Engineer: This site on a bacterial antitoxin mixes greasy side chains with acidic ones, so a binder must cover the former without stranding charges away from water. Ours is a nanobody, numbered sequentially along its chain.

Target: MRWQDHIVATPDTLHGSPRFKGTRIPVSVVLDNLAAGLSPEELYADYPTLPKEAIPAALAYAAELARDRIVPIPAT

Starting nanobody: QVQLQESGGGLVQPGGSLRLSCAASGTTVRNKSMGWYRQAPGKERELVASIDSLNIIYYAESVEGRFTISRDNVKNTLYLQMNSLKPEDTAMYYCRDISTSSWGQGTQVTVSS

A model of the two together, with the target as the first chain:
């Protein structure tokens, strides 16, 4: 899984916070919901425009952050 | 013990406005992932708006541009400003502390001519 294909940050959207490509859904919101114990079904019900790759991408991104303090996020 | 109390619902005509409040106790609204959900009769509960720990905001497409989520850290209260209300916005509205999965009891919003 290559999370860089699904997650972007641009200064004009969400103040540069990481989001899923093609959406205004922050990666942090998905991670918070998973940590609170929401099932994937509940998560997609709440955020219907999430891509099917969202959960694996968010987890791969978080795992990289856990190993490293600086993670470049694509603008495109 | 986390407790969330919604208020500000009511009956309003199409095109009208309401401001919902969610007073929190046993938790703070500051730097927390919070959300407003709604459930119409015969429908599943749906997310309307959320605000994360860094104040990054999400809106459902059906309310984008009409609703505004915000919080007042002094009053420890989450808000939903609802403008340009439509009959399809009729629902019970719930506040949620997403980080603890705590729900309020809801406040009814009815939009009818």
């Amino acid at each position: 899984m290559r999370w860089q294909d699904h997650i972007v940050a641009t200064p004009d959207t969400l103040h540069g916070s990481p989001r899923f490509k093609g959406t205004r859904i922050p990666v942090s919101v998905v991670l918070d919901n998973l940590a609170a114990g929401l099932s994937p079904e509940e998560l997609y019900a709440d955020y219907p425009t999430l891509p099917k790759e969202a959960i694996p991408a968010a987890l791969a991104y978080a795992a990289e952050l856990a190993r490293d303090r600086i993670v470049p996020i694509p603008a495109t | 013990q986390v407790q969330l109390q919604e208020s500000g619902g009511g009956l309003v005509q199409p095109g009208g406005s309401l401001r919902l409040s969610c007073a929190a106790s046993g938790t703070t609204v500051r730097n927390k992932s919070m959300g407003w959900y709604r459930q119409a009769p015969g429908k599943e509960r749906e997310l309307v708006a959320s605000i994360d720990s860094l104040n990054i905001i999400y809106y459902a497409e059906s309310v984008e541009g009409r609703f505004t989520i915000s919080r007042d850290n002094v009053k420890n209260t989450l808000y939903l400003q609802m403008n340009s209300l439509k009959p399809e916005d009729t629902a019970m509205y719930y506040c949620r502390d997403i980080s603890t999965s705590s729900w309020g009891q809801g406040t009814q919003v009815t939009v009818s001519s």

Analyst: Every structure and outcome here is computed, and none comes from an assay.

Engineer: Take the binder swap I to T at position 56, in CDR2, where I56 rests against target S17 and P26. Is it predicted to improve on the starting design?

Analyst: Yes, by a large margin, making it the incumbent. T56 keeps target P26 and trades S17 for V29. A shorter, partly polar side chain probably fits this spot better.

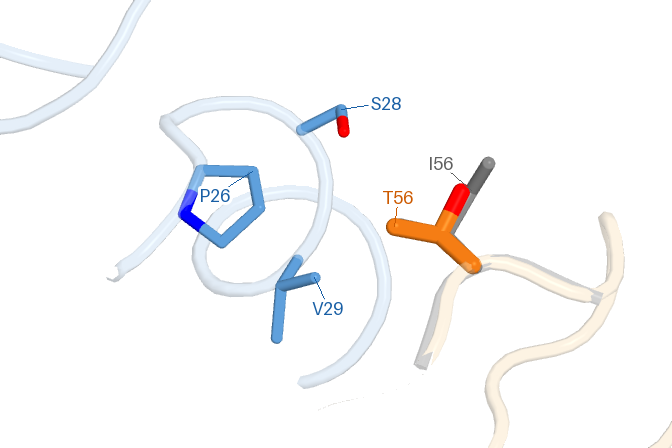
Binder I to T at position 56 near target P26, S28 and V29, with the old side chain overlaid in gray, the new one orange and target residues blue. Throughout, dashed lines are the polar contacts of just the one model drawn; the text goes by what most predictions agree on, which may be fewer bonds.

Engineer: In CDR3, I98 touches target L38 and S99 grazes target A36. Should I to S at position 98 with S to M at position 99 count as a predicted gain of binding?

Analyst: No, a large loss, with no reliable placement on the target. Removing hydrophobic cover from L38 could be responsible, but the swaps aren't separated.

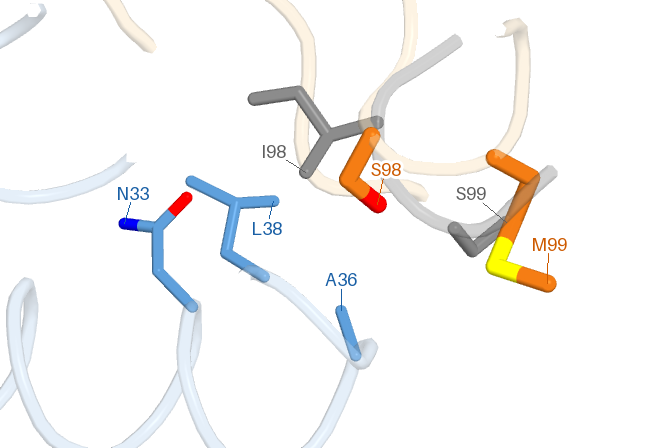
Binder I to S at position 98 and S to M at position 99, near target N33, A36 and L38.

Engineer: S50 in CDR2 hydrogen-bonds to target Y47, and R96 in CDR3 forms salt bridges with target E42 and D46. Rate S to R at position 50 with R to L at position 96 for predicted affinity.

Analyst: Strongly negative, most likely, and the binding geometry becomes uncertain. Leucine cannot pair with acids, while arginine may be awkward to bury at 50.

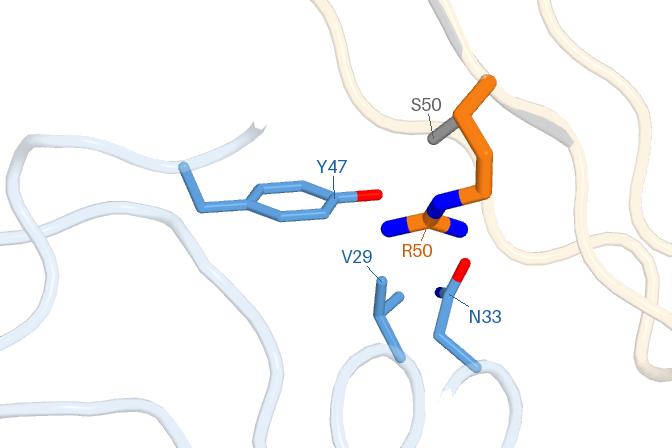
Binder S to R at position 50, overlaid near target V29, N33 and Y47.

Engineer: Binder S33, in CDR1, hydrogen-bonds to target D32. Is S to H at position 33, with R to N at the salt-bridging position 96, predicted to beat the incumbent?

Analyst: No, it is a big step backward, without a dependable pose. Losing R96 again accompanies a collapse, suggesting its charge matters, though histidine may contribute.

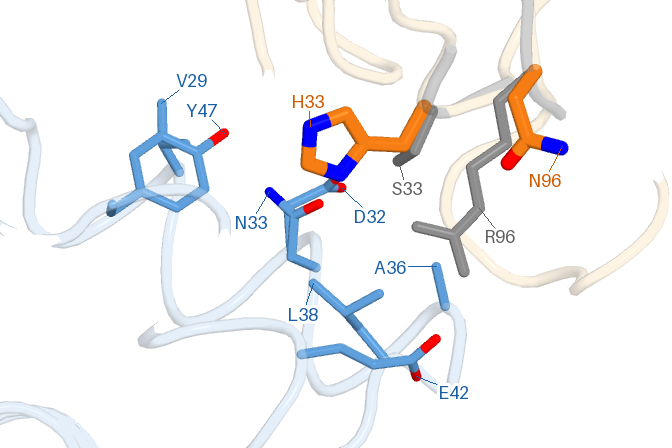
Binder S to H at position 33 and R to N at position 96, overlaid near target D32, N33 and E42.

Engineer: Does S to F at position 50 alone, replacing the hydrogen-bond partner of target Y47, gain binding in the predictions?

Analyst: No, it loses heavily, and no clear complex emerges. With these neighbors, the ring apparently cannot make up for the hydroxyl.

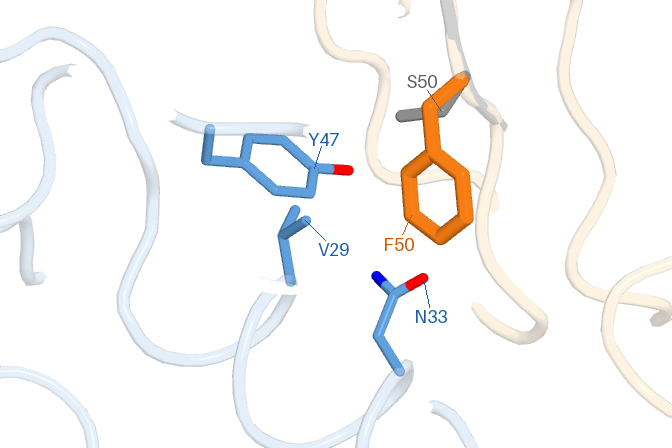
Binder S to F at position 50, overlaid near target V29, N33 and Y47.

Engineer: D52 in CDR2 presses against target D32, acid beside acid. How does D to S at position 52 rate for predicted affinity?

Analyst: Negative, most likely. S52 touches and hydrogen-bonds to D32, but binder S33 and S53 lose their bonds to it. That disruption seems to outweigh relieving the repulsion.

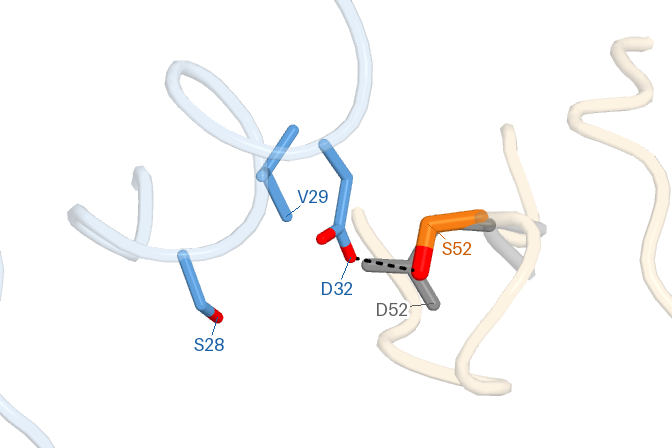
Binder D to S at position 52, near target S28, V29 and D32.

Engineer: Neighboring S53 hydrogen-bonds to target D32 through both backbone and side chain. Is S to A at position 53 a predicted improvement?

Analyst: No, a large step backward, leaving the pose unresolved. Alanine lacks only the hydroxyl, which probably helps secure D32 in this incumbent.

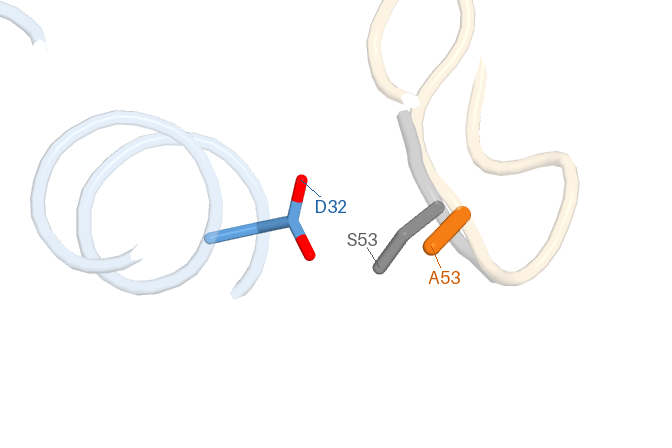
Binder S to A at position 53, overlaid near target D32.

Engineer: N55 in CDR2 has no lasting target contact, and I98 leans on target L38. Should N to G at position 55 with I to Y at position 98 be expected to gain binding?

Analyst: Yes, it gains, and both swaps enter the incumbent. Y98 covers target N33 as well as L38, although binder R96 loses its bridge to target D46. The broader ring may help, but G55, still without steady contact, could also matter by letting its loop bend.

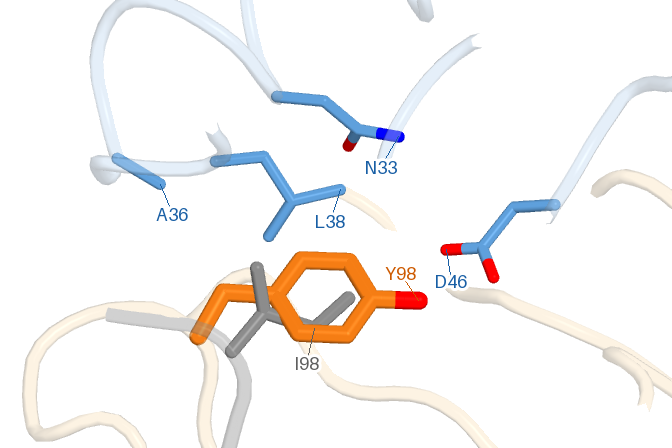
Binder I to Y at position 98, near target N33, A36, L38 and D46.

Engineer: S50 still bonds to target Y47, and D52 still abuts target D32. Rate S to W at position 50 with D to R at position 52 for predicted affinity.

Analyst: Strongly negative, most likely, with no trustworthy pose. Arginine could complement D32 in principle, but such large side chains together may overcrowd the site.

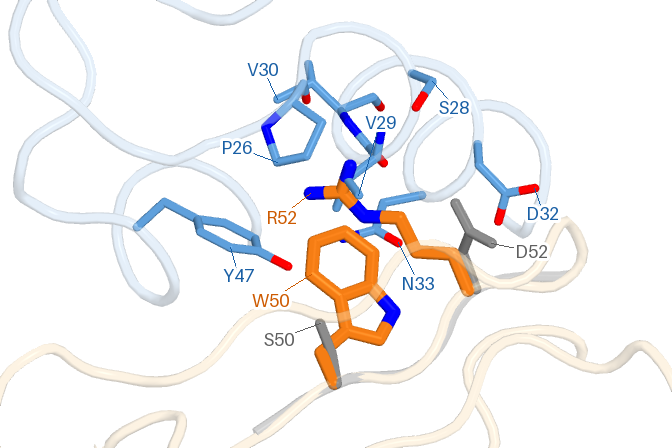
Binder S to W at position 50 and D to R at position 52, overlaid near target V29, D32 and Y47.

Engineer: T56 contacts target P26 and V29, while Y58, also in CDR2, lies against target I25 and Y47. Is T to W at position 56 with Y to M at position 58 predicted to improve on the incumbent?

Analyst: No, it falls far behind and finds no settled position. Tryptophan may be too bulky, or methionine a poor substitute for a flat ring.

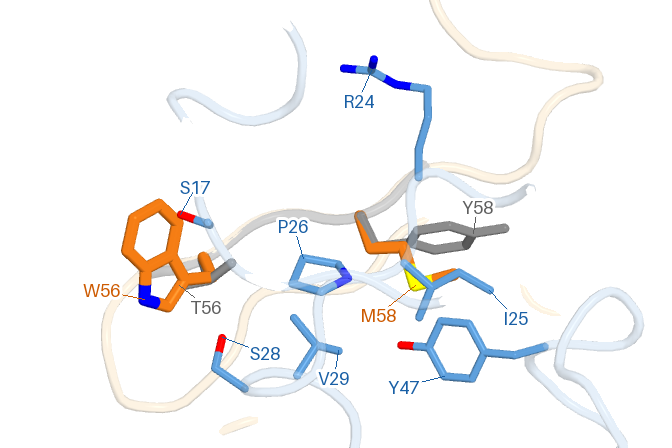
Binder T to W at position 56 and Y to M at position 58, overlaid near target I25, P26, V29 and Y47.

Engineer: D52 touches target D32, and S53 hydrogen-bonds to it. Is D to N at position 52 with S to T at position 53 a predicted gain of binding?

Analyst: No, binding is about neutral, so the incumbent stays. T53 preserves the bonds to D32, and N52 and T56 bond to target S28, while Y98 loses target N33. The new bonds may merely repay the cost of shedding water.

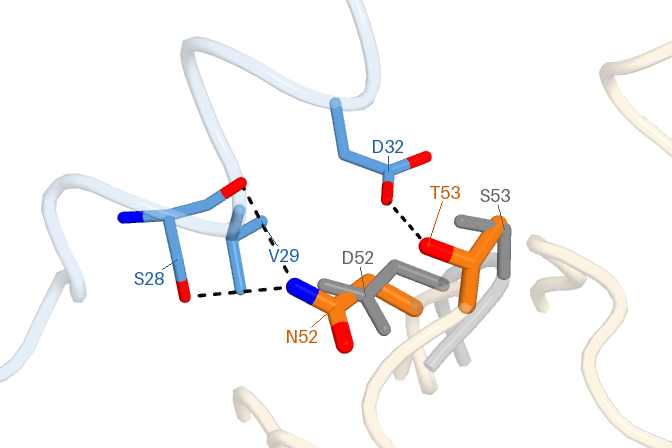
Binder D to N at position 52 and S to T at position 53, near target S28, V29 and D32.

Engineer: Return to the serine bonding target Y47 and the aspartate beside target D32. Rate S to D at position 50 with D to S at position 52 for predicted affinity.

Analyst: Strongly negative, most likely, and the placement is unreliable. The acid simply moves to 50, where being covered near target V29 is probably costly.

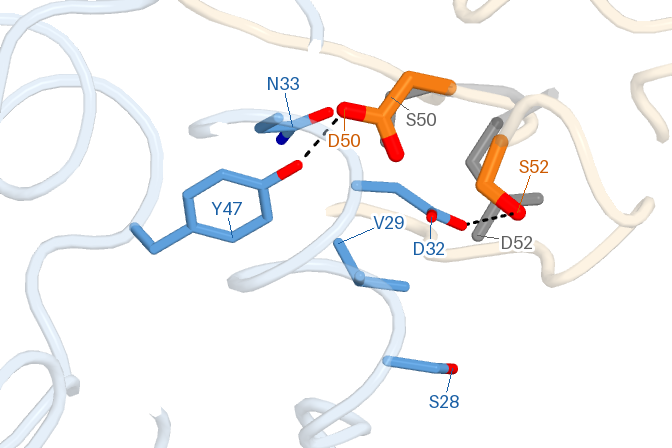
Binder S to D at position 50 and D to S at position 52, near target V29, D32 and Y47.

Engineer: Starting from those same contacts with target Y47 and D32, is S to F at position 50 with D to S at position 52 a predicted improvement?

Analyst: Yes, and it becomes the incumbent. F50 sits against target V29 and D32, and S52 touches D32, while binder S33 and S53 lose their bonds to that acid. Each swap hurt alone, so perhaps serine makes room for the ring, whose burial replaces the polar network. However, those single swaps predate G55 and Y98, which may also matter.

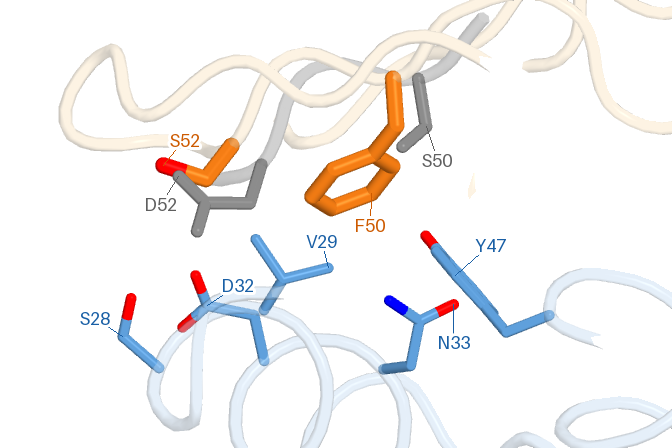
Binder S to F at position 50 and D to S at position 52, near target V29, D32 and Y47.

Engineer: S99 now makes no consistent target contact. Should S to N at position 99 be expected to gain binding?

Analyst: No, it is roughly neutral and isn't kept. N99 also stays clear of the target, so it presumably has little to influence.

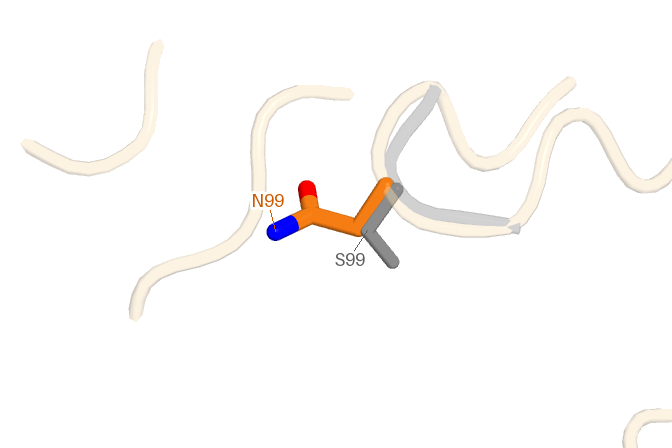
Binder S to N at position 99, with no target residue close enough to draw.

Engineer: Binder S33 no longer touches the target steadily. Rate S to N at position 33 for predicted affinity.

Analyst: Positive, most likely, and it joins the incumbent. Binder N33 brushes target D32 and A36, and T56 regains contact with target P26. Extra reach may help, though such light contacts don't fully explain the gain.

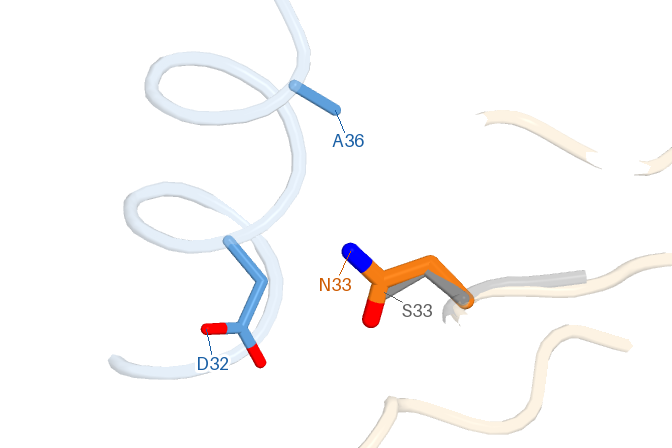
Binder S to N at position 33, near target D32 and A36.

Engineer: R30 in CDR1 has no persistent target contact. Is R to S at position 30 predicted to improve on the incumbent?

Analyst: No, they are roughly equal, so R30 stays. S30 doesn't engage the target either, suggesting this position lies outside the interface.

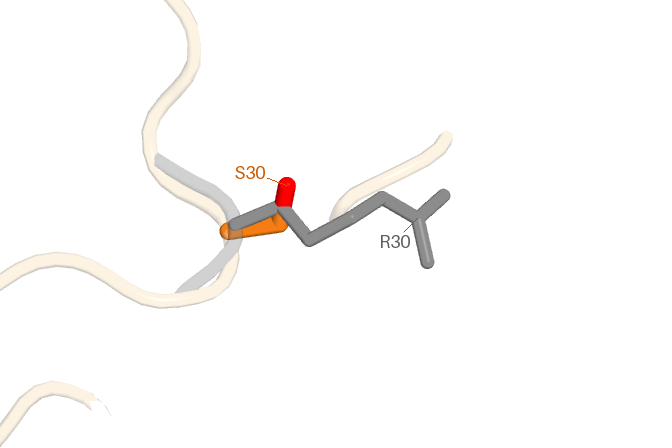
Binder R to S at position 30, with no target residue close enough to draw.

Engineer: Which design is best overall?

Analyst: The one carrying N33, F50, S52, G55, T56 and Y98. It is predicted to bind far better than the start, with a confidently modelled interface.

Final nanobody: QVQLQESGGGLVQPGGSLRLSCAASGTTVRNKNMGWYRQAPGKERELVAFISSLGTIYYAESVEGRFTISRDNVKNTLYLQMNSLKPEDTAMYYCRDYSTSSWGQGTQVTVSS

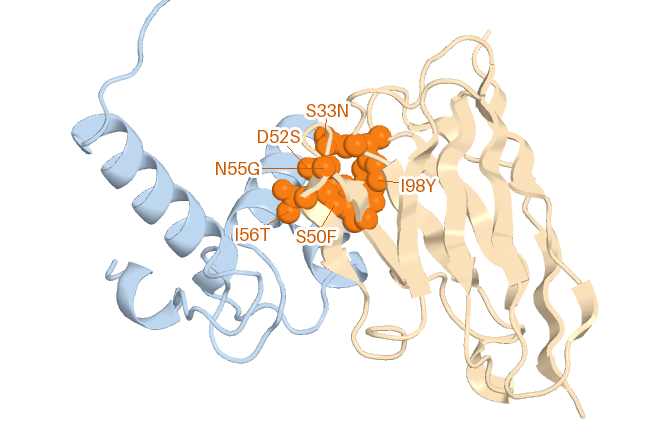
The whole final complex, with the target pale blue, the binder pale orange and side chains changed from the start as orange spheres.

Engineer: What does this target want from a binder?

Analyst: The predictions favor aromatic cover for its hydrophobic residues: binder F50 on target V29, Y58 on target R24, I25 and Y47, and Y98 on target L38. Compact T56 suits target P26. The framework contributes too, with binder L47 against target D46 and Y47, and Y37 hydrogen-bonding to D46. Opposite charges pair binder R96 with target E42 and binder E64 with target R24.

Near target D32, they favor modest polar side chains: asparagine at binder position 33, a hydroxyl at 53, and serine at 52 when phenylalanine occupies 50. Treat 50 and 52 as a pair. On the evidence of combined swaps, avoid charge at 50, tryptophan at 50 or 56, and losing R96 or the bulk at 58 and 98.